A tyrosine in a loop gives this site its character: it offers a broad aromatic face, with hydrophobic strands on one side and a cluster of acids on the other. The target is a NUDIX domain-containing protein from Pseudonocardiaceae, and the binder is a 63-residue minibinder.

Target sequence: MPGQPSSGDPASTTYPADWHATLPGFPVAGGALLFDSDDRLLLVKPVYKAGWEIPGGIAEAGDSPWMTCVREIREELGFDLESGRLLCVDWVPPEPGCRAMLGFVFDGGVLDGELRKSLRPCDPELQAIEFVAPDDLADRCSPRLVRRVTGALRARAAGVTTFMEAGQSVERSW

Starting binder sequence: SEKEKLKEVWEKIVEEKKLSSKEELKEGFEKLKRKVPFFYIDGDDGIDEEVREAIRELGEKVQ

Co-folded model of the target and the binder:
Amino acid sequence: MPGQPSSGDPASTTYPADWHATLPGFPVAGGALLFDSDDRLLLVKPVYKAGWEIPGGIAEAGDSPWMTCVREIREELGFDLESGRLLCVDWVPPEPGCRAMLGFVFDGGVLDGELRKSLRPCDPELQAIEFVAPDDLADRCSPRLVRRVTGALRARAAGVTTFMEAGQSVERSW
Amino acid sequence: SEKEKLKEVWEKIVEEKKLSSKEELKEGFEKLKRKVPFFYIDGDDGIDEEVREAIRELGEKVQ
Repeated sequence: MPGQPSSGDPASTTYPADWHATLPGFPVAGGALLFDSDDRLLLVKPVYKAGWEIPGGIAEAGDSPWMTCVREIREELGFDLESGRLLCVDWVPPEPGCRAMLGFVFDGGVLDGELRKSLRPCDPELQAIEFVAPDDLADRCSPRLVRRVTGALRARAAGVTTFMEAGQSVERSW
Repeated sequence: SEKEKLKEVWEKIVEEKKLSSKEELKEGFEKLKRKVPFFYIDGDDGIDEEVREAIRELGEKVQ
């Protein structure tokens, strides 16, 4: 049965050699949870925005979410994150003027005492860094970020990775 | 204001990275533009208007 679907046509010129570039996409962010020895979480304070954030950034062209996380930690905090487990992926819904995005959060582990003592903001965008108890996150961070971090912390404790939308788990707890 | 704070951040970047040539300034500014959105992914209204204005004004100067 001969057919000429939009794909698979050997004589068609409708697909250029770089057809991958015609597919829709959206931004990816990579960030990490970093802990002190008392299970406090490292937050960073941007100079030009109220509220605190986890360290991280937006993927550059060609970067994986993990490469993004490693690069941003080096730029912001001055050290090389060597390994990390993915804790969550959070789909961030579109807003006026903002495309939907995927945020990846990795477990960066407990920082050793020497590193903690030497930490300082290494990026001019950052005003301060601070280790904050999880119970105090709501005083520092937006509600959506608190939900994302809380979900990531639960996934960490359970040894799993979780998927969320707008900081809300789509996985049902039975 | 957030506009003034972002302009101060740019000045610090230029000083700390020792950016001087037109090419270096353009590259550094493009990097700043890509970093700013990360801090706004959890907001309901996108990037603050004052921050958007600062980016536009700085971009005109770097051109």

The tyrosine is the target's Y48. In the starting design it meets the binder's E2, K5 and L6 on helix 1 and V36 and F39 on helix 2. Nearby, the binder's F38 sits among the target's A29, P55, G56, G57 and I58, while its K31, R34 and K35 pair with target acids. Structures and effects alike come from computation on the modelled interface, not from experiment. Each round applies its swaps to the template, meaning the best design so far.

## Round 1: positions 12, 38, 41 and 45

K12→R + F38→Y + I41→S + D45→K, made on the starting design, is predicted to improve binding and becomes the template. On helix 2, Y38 keeps all of F38's packing and adds hydrogen bonds to the backbone of the target's I54 and P55. R12 stays against P124 and gains a hydrogen bond to its backbone. S41 still touches M101, and K45 only grazes the target. Tyrosine probably suits this pocket because it adds a hydroxyl to the same aromatic ring, though the four swaps share the credit.

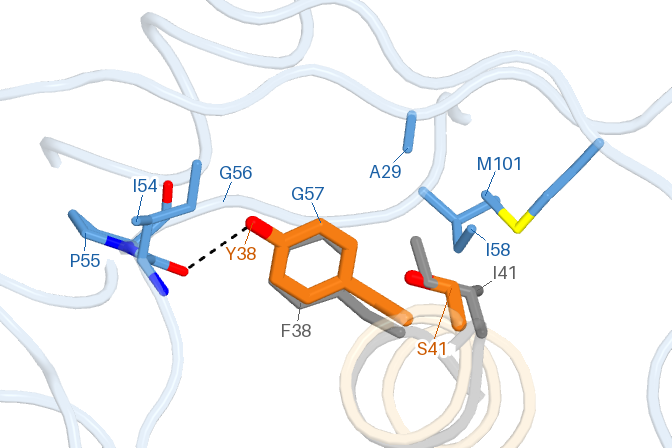
F38→Y and I41→S, with the old side chains in gray, the new ones in orange and target residues A29, I54, P55, G56, G57, I58 and M101 in blue. Throughout, dashed lines are the polar contacts of just the one model drawn; some don't hold up in repeat predictions, and the text doesn't count them.

## Round 2: positions 12, 38, 42 and 43

R12→E + Y38→L + D42→E + G43→A is strongly disfavored by the calculation, so the template stands. Before the change, Y38 fills its pocket and bonds to the backbone of I54 and P55, R12 holds P124, D42 pairs with K49, and the backbone of G43 bonds to R144. Afterwards the model offers no trustworthy pose, so new contacts cannot be read. Leucine has no hydroxyl to replace Y38's hydrogen bonds, a likely but unproven part of the loss.

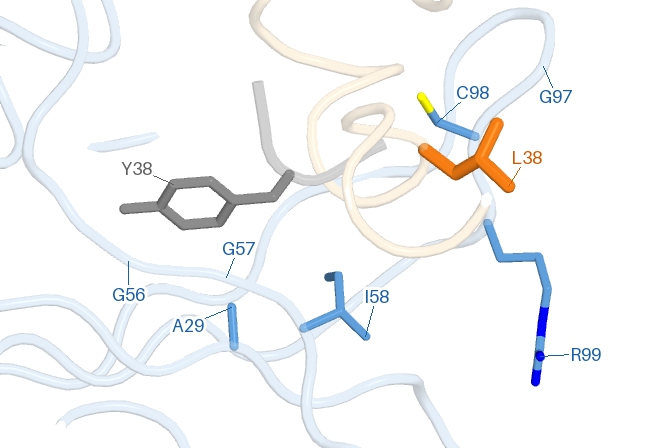
Y38→L laid onto the earlier design's pose, near target residues A29, G56, G57, I58, G97, C98 and R99.

## Round 3: positions 2, 9, 43 and 44

E2→A + V9→I + G43→W + D44→R is far less likely to bind, by the model, and is dropped. In the template, V9 on helix 1 rests against the target's V47 and E125, G43 bonds to R144 through its backbone, and E2 and D44 make only marginal contact. No reliable placement emerges for the variant. Tryptophan is much bulkier than glycine and may not fit the loop, but the swaps are not separated.

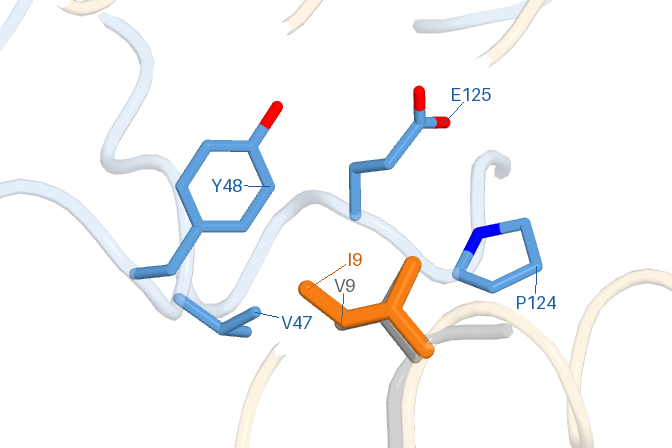
V9→I beside target residues V47, Y48, P124 and E125.

## Round 4: positions 6 and 16

L6→A + E16→K is expected to reduce affinity greatly; the template is unchanged. Both residues lie on helix 1, where L6 packs against the target's Y48 and E16 just reaches P124. The model cannot settle on a pose for the pair. Alanine offers Y48 less hydrophobic surface, which may contribute, but nothing here shows which swap matters more.

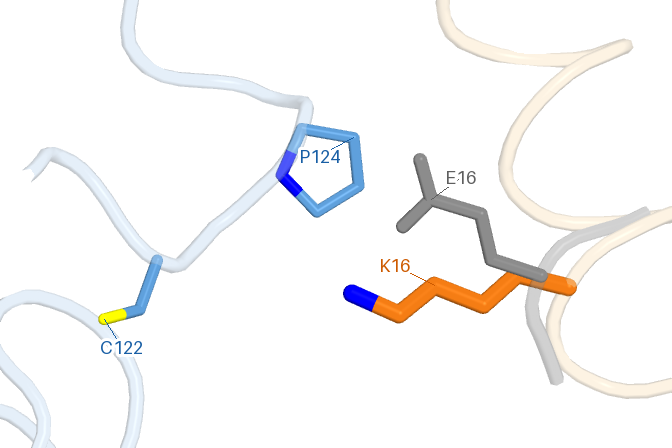
E16→K near target residues C122 and P124.

## Round 5: positions 2, 6 and 40

E2→F + L6→A + Y40→F is expected to hurt badly, and the template is kept. This time there is a pose to examine. F2 now packs against Y48, while A6 loses steady contact with it. On helix 2, F40 still lies against Y48 and K49 but gives up Y40's hydrogen bond to the backbone of Y48. K5 also leaves Y48. Phenylalanine lacks the hydroxyl needed for that bond, a plausible share of the cost.

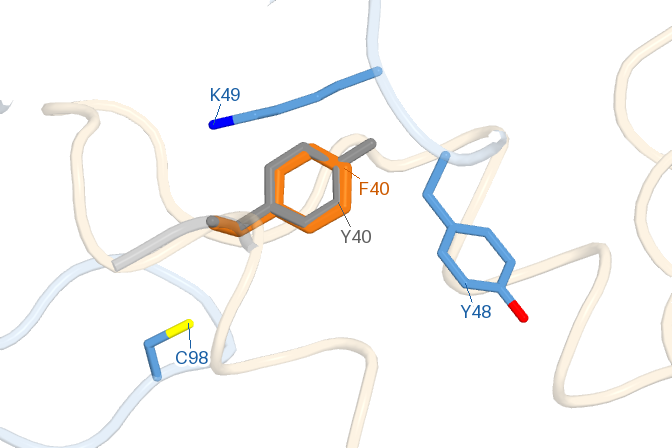
Y40→F beside target residues Y48, K49 and C98.

## Round 6: positions 12, 34, 39 and 44

R12→Y + R34→F + F39→V + D44→E is predicted to impair binding severely, so it is not carried forward. On helix 2, the template's R34 forms a salt bridge with the target's E60, and F39 packs against P46, Y48 and E53. R12 holds P124 from helix 1. The variant's pose is too uncertain to interpret. Phenylalanine at 34 cannot pair with an acid, which probably counts against it.

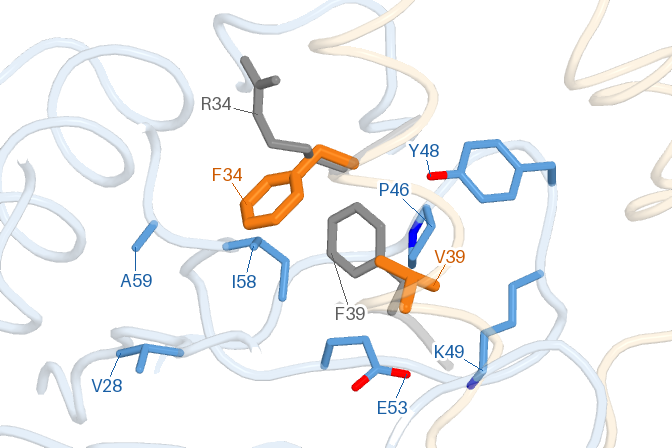
R34→F and F39→V laid onto the earlier design's pose, near target residues V28, P46, Y48, K49, E53, I58 and A59.

## Round 7: positions 35, 38, 39 and 41

K35→L + Y38→F + F39→L + S41→K is heavily disfavored by the calculation, and the template remains. All four sit on helix 2. Beforehand, K35 bridges the target's E72, E76 and D123, Y38 and F39 fill hydrophobic ground, and S41 touches M101. Confidence in the new pose is lacking. Leucine removes the positive charge facing three acids, a likely contributor among four simultaneous changes.

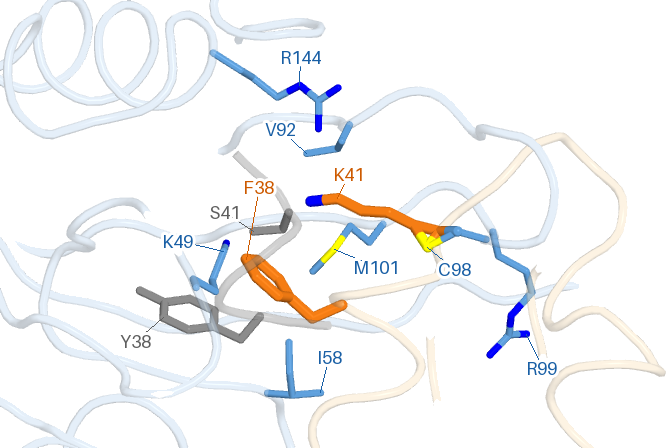
Y38→F and S41→K near target residues K49, I58, V92, C98, R99, M101 and R144.

## Round 8: positions 2, 35, 40 and 44

E2→D + K35→R + Y40→F + D44→N is much less likely to bind, by the model; the template stays. K35 faces the acids E72, E76 and D123, and Y40 packs against Y48 and K49 while bonding to the backbone of Y48. E2 and D44 contribute little direct contact. No dependable pose is found. Arginine keeps the positive charge, so charge loss at 35 cannot be the explanation; the missing hydroxyl at 40 may be part of it.

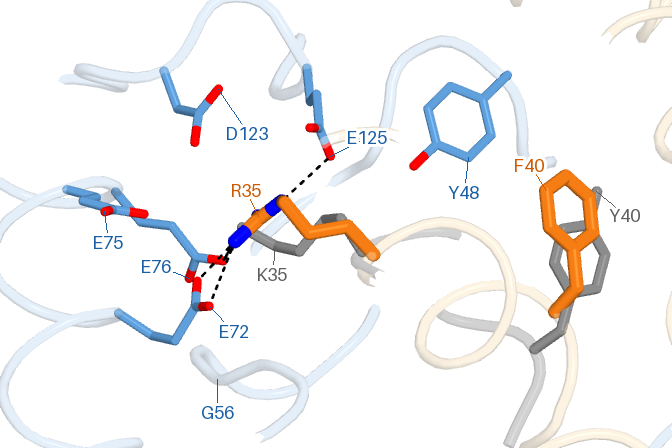
K35→R and Y40→F near target residues Y48, G56, E72, E75, E76, D123 and E125.

## Round 9: positions 42 and 55

D42→S + I55→L is expected to enhance affinity and becomes the new template. In the loop after helix 2, D42 pairs with the target's K49 but sits close to the equally negative E53. S42 gives up that salt bridge, hydrogen-bonds to E53 and keeps its place against L145, with backbone bonds to S142 and L145. Residue 55 touches nothing before or after. Removing a negative charge beside E53 is the likeliest benefit.

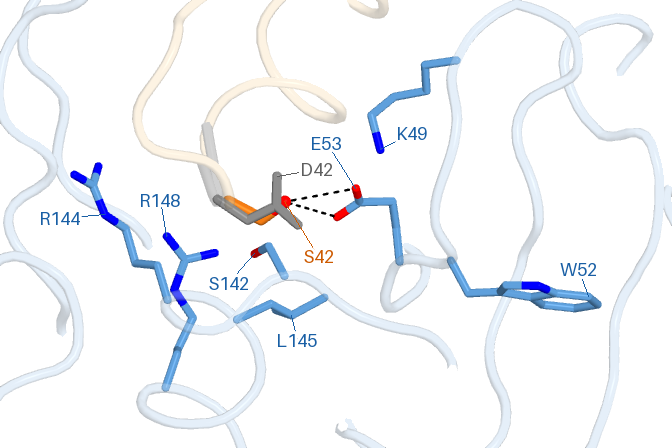
D42→S among target residues K49, W52, E53, S142, R144, L145 and R148.

## Round 10: positions 6 and 40

L6→A + Y40→F is expected to hurt greatly, leaving the template in place. A6 merely grazes Y48, where L6 packed firmly; F40 keeps the contacts with Y48 and K49. Backbone bonds from S41 to R148 and from S42 to L145 disappear, while E16 gains P124. Less hydrophobic surface at 6 may matter, but these modest contact changes do not fully explain so large a drop.

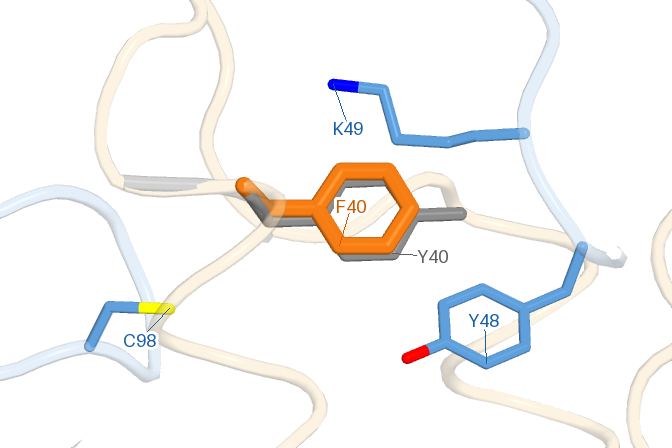
Y40→F beside target residues Y48, K49 and C98.

## Round 11: positions 12, 42, 45 and 47

R12→V + S42→Y + K45→V + I47→S is predicted to impair binding by a wide margin, so the template holds. V12 still meets P124 but loses the hydrogen bond to its backbone. Y42 gains R148 yet gives up E53 and S142. In the loop, S47 abandons the target's G97 and C98, and V45 makes only slight contact. Valine's side chain cannot hydrogen-bond, which may explain part of the loss.

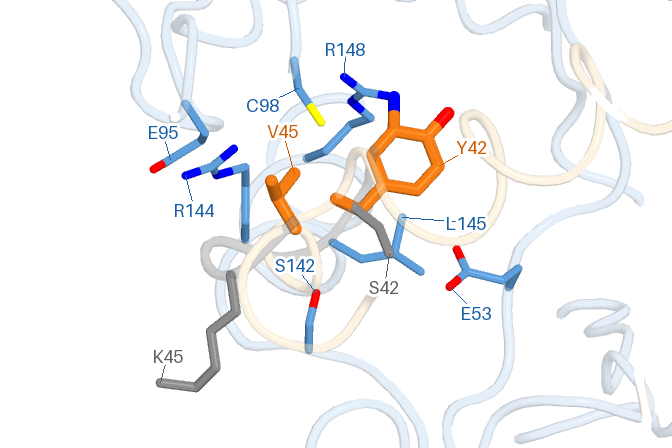
S42→Y and K45→V near target residues E53, E95, C98, S142, R144, L145 and R148.

## Round 12: positions 12, 39 and 41

R12→K + F39→R + S41→F is disfavored by the calculation, and the template is retained. K12 keeps P124 without the backbone hydrogen bond. R39 gains salt bridges with the target's E76 and E125 but leaves V44 and L126, which F39 had covered. F41 spreads over V92, M101, G103 and R148. Charged arginine is probably a poor substitute for a hydrophobic ring beside V44 and L126, even with acids nearby.

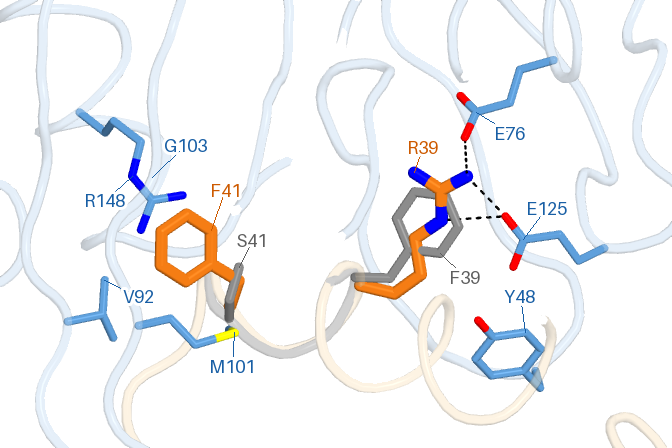
F39→R and S41→F near target residues Y48, E76, V92, M101, G103, E125 and R148.

## Round 13: positions 2, 38 and 46

E2→D + Y38→K + G46→S is expected to reduce affinity sharply; the template does not change. K38 finds a salt bridge with E76 and a hydrogen bond to the backbone of G56, but abandons A29, P55, G57 and I58. D2 packs against Y48, and S46 loses its slight loop contact. A charged lysine is likely ill-suited to a pocket that an aromatic ring had filled.

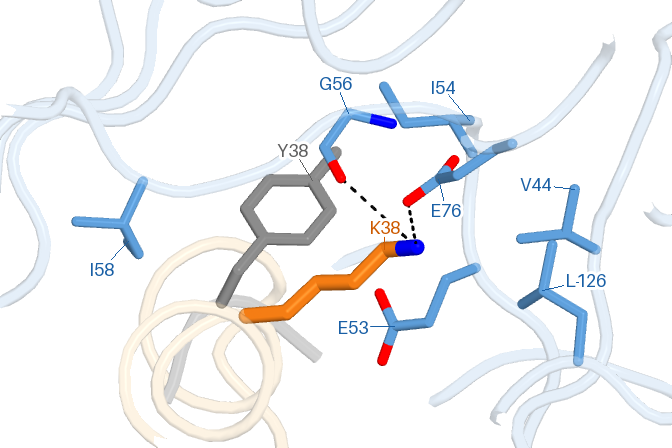
Y38→K near target residues V44, E53, I54, G56, I58, E76 and L126.

## Round 14: positions 12, 34, 38 and 44

R12→Y + R34→G + Y38→E + D44→V is far less likely to bind, by the model, and goes no further. The template has R34 paired with E60, Y38 in its pocket and R12 on P124. The variant yields no pose worth reading. Glutamate brings charge and no aromatic ring to the pocket, a probable handicap, though three other swaps accompany it.

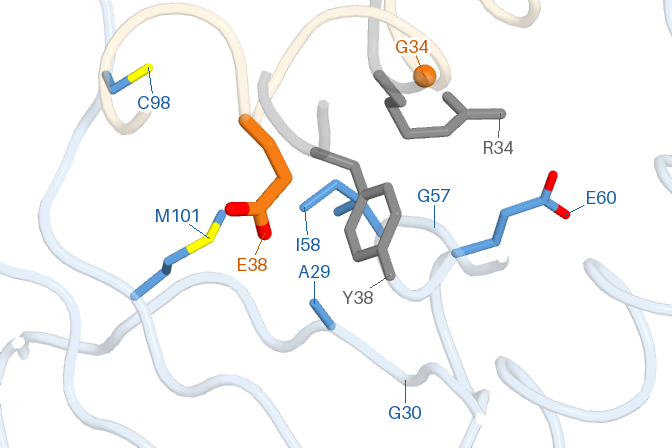
R34→G and Y38→E laid onto the earlier design's pose, near target residues A29, G30, G57, I58, E60, C98 and M101.

## Round 15: positions 6, 35 and 39

L6→I + K35→R + F39→D is predicted to impair binding strongly, so the template survives. I6 still packs against Y48. R35 keeps its salt bridge with E76 but loses those with E72 and D123. D39 hydrogen-bonds to Y48, yet leaves V44, P46 and L126 and sits near the target's E53. Putting a negative charge there, in place of a hydrophobic ring, is a likely cause.

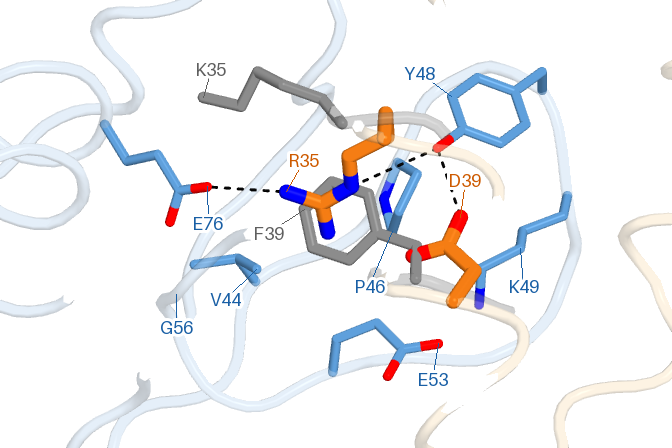
K35→R and F39→D near target residues V44, P46, Y48, K49, E53, G56 and E76.

## Round 16: positions 2, 37 and 58

E2→F + P37→A + L58→I is expected to help and becomes the template. E2, near the start of helix 1, only brushed Y48 and K49; F2 packs against both and reaches A50. A37 makes slight contact with the target's I58 and M101, and the binder's own residue 58 touches nothing either way. A hydrophobic ring probably suits Y48 better than a charged glutamate does.

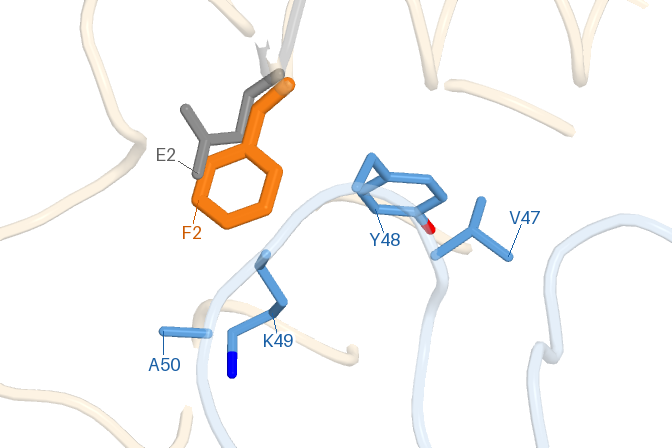
E2→F beside target residues V47, Y48, K49 and A50.

## Round 17: positions 6, 12, 46 and 47

L6→A + R12→K + G46→E + I47→G is neither favored nor disfavored by the calculation, so the template stays. A6 has little hold on Y48, but V9 and F39 now reach that residue. K12 remains against P124, E46 makes only faint contact, and G47 loses C98. The new contacts with Y48 may offset the losses.

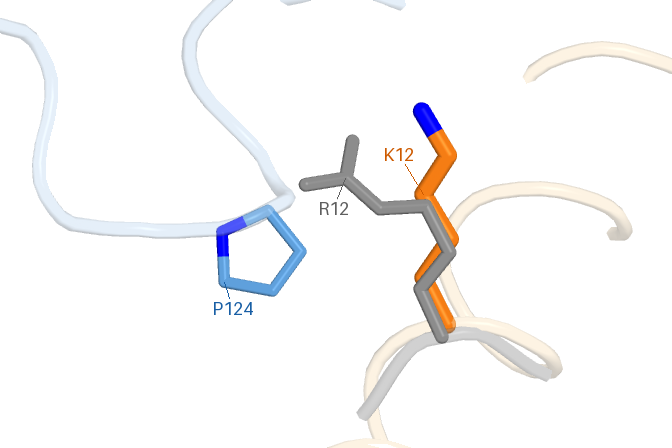
R12→K beside target residue P124.

## The final design

The best design overall is the one from round 16, predicted to bind far better than the start.

Final binder sequence: SFKEKLKEVWERIVEEKKLSSKEELKEGFEKLKRKVAYFYSSGDKGIDEEVREALREIGEKVQ

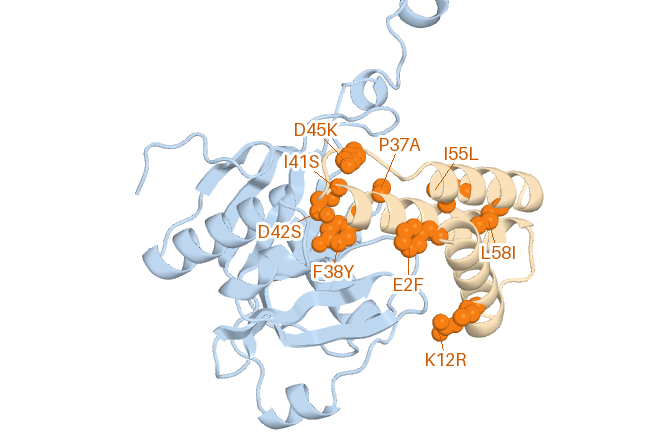
The whole final complex, with the target in pale blue, the binder in pale orange and the side chains that differ from the start as orange spheres.

## What this target wants from a binder

The predictions favor an aromatic surface around the target's Y48 and the neighboring pocket. Position 38 favors tyrosine: leucine, phenylalanine, lysine and glutamate all appear in losing combinations. Position 39 favors phenylalanine, which covers V44, P46 and L126; valine, leucine, arginine and aspartate fare worse in company. Tyrosine at 40 is the safer choice, since every set containing Y40→F loses heavily. Phenylalanine at 2 accompanies both a loss and a gain, so its benefit depends on context.

Basic side chains suit the acidic side. Keep lysine at 35, facing E72, E76 and D123, and arginine at 34, facing E60. At 12, arginine or lysine can rest on P124. Near E53, the small, polar serine at 42 looks better than aspartate.

Avoid acids beside E53, charge in the pocket at 38, and bulk at glycine 43, though that last warning rests on one mixed set. Leucine at 6 is useful but not clearly essential: alanine loses in three combinations and breaks even in another. Most swaps were tested together, so these are leanings, not isolated effects.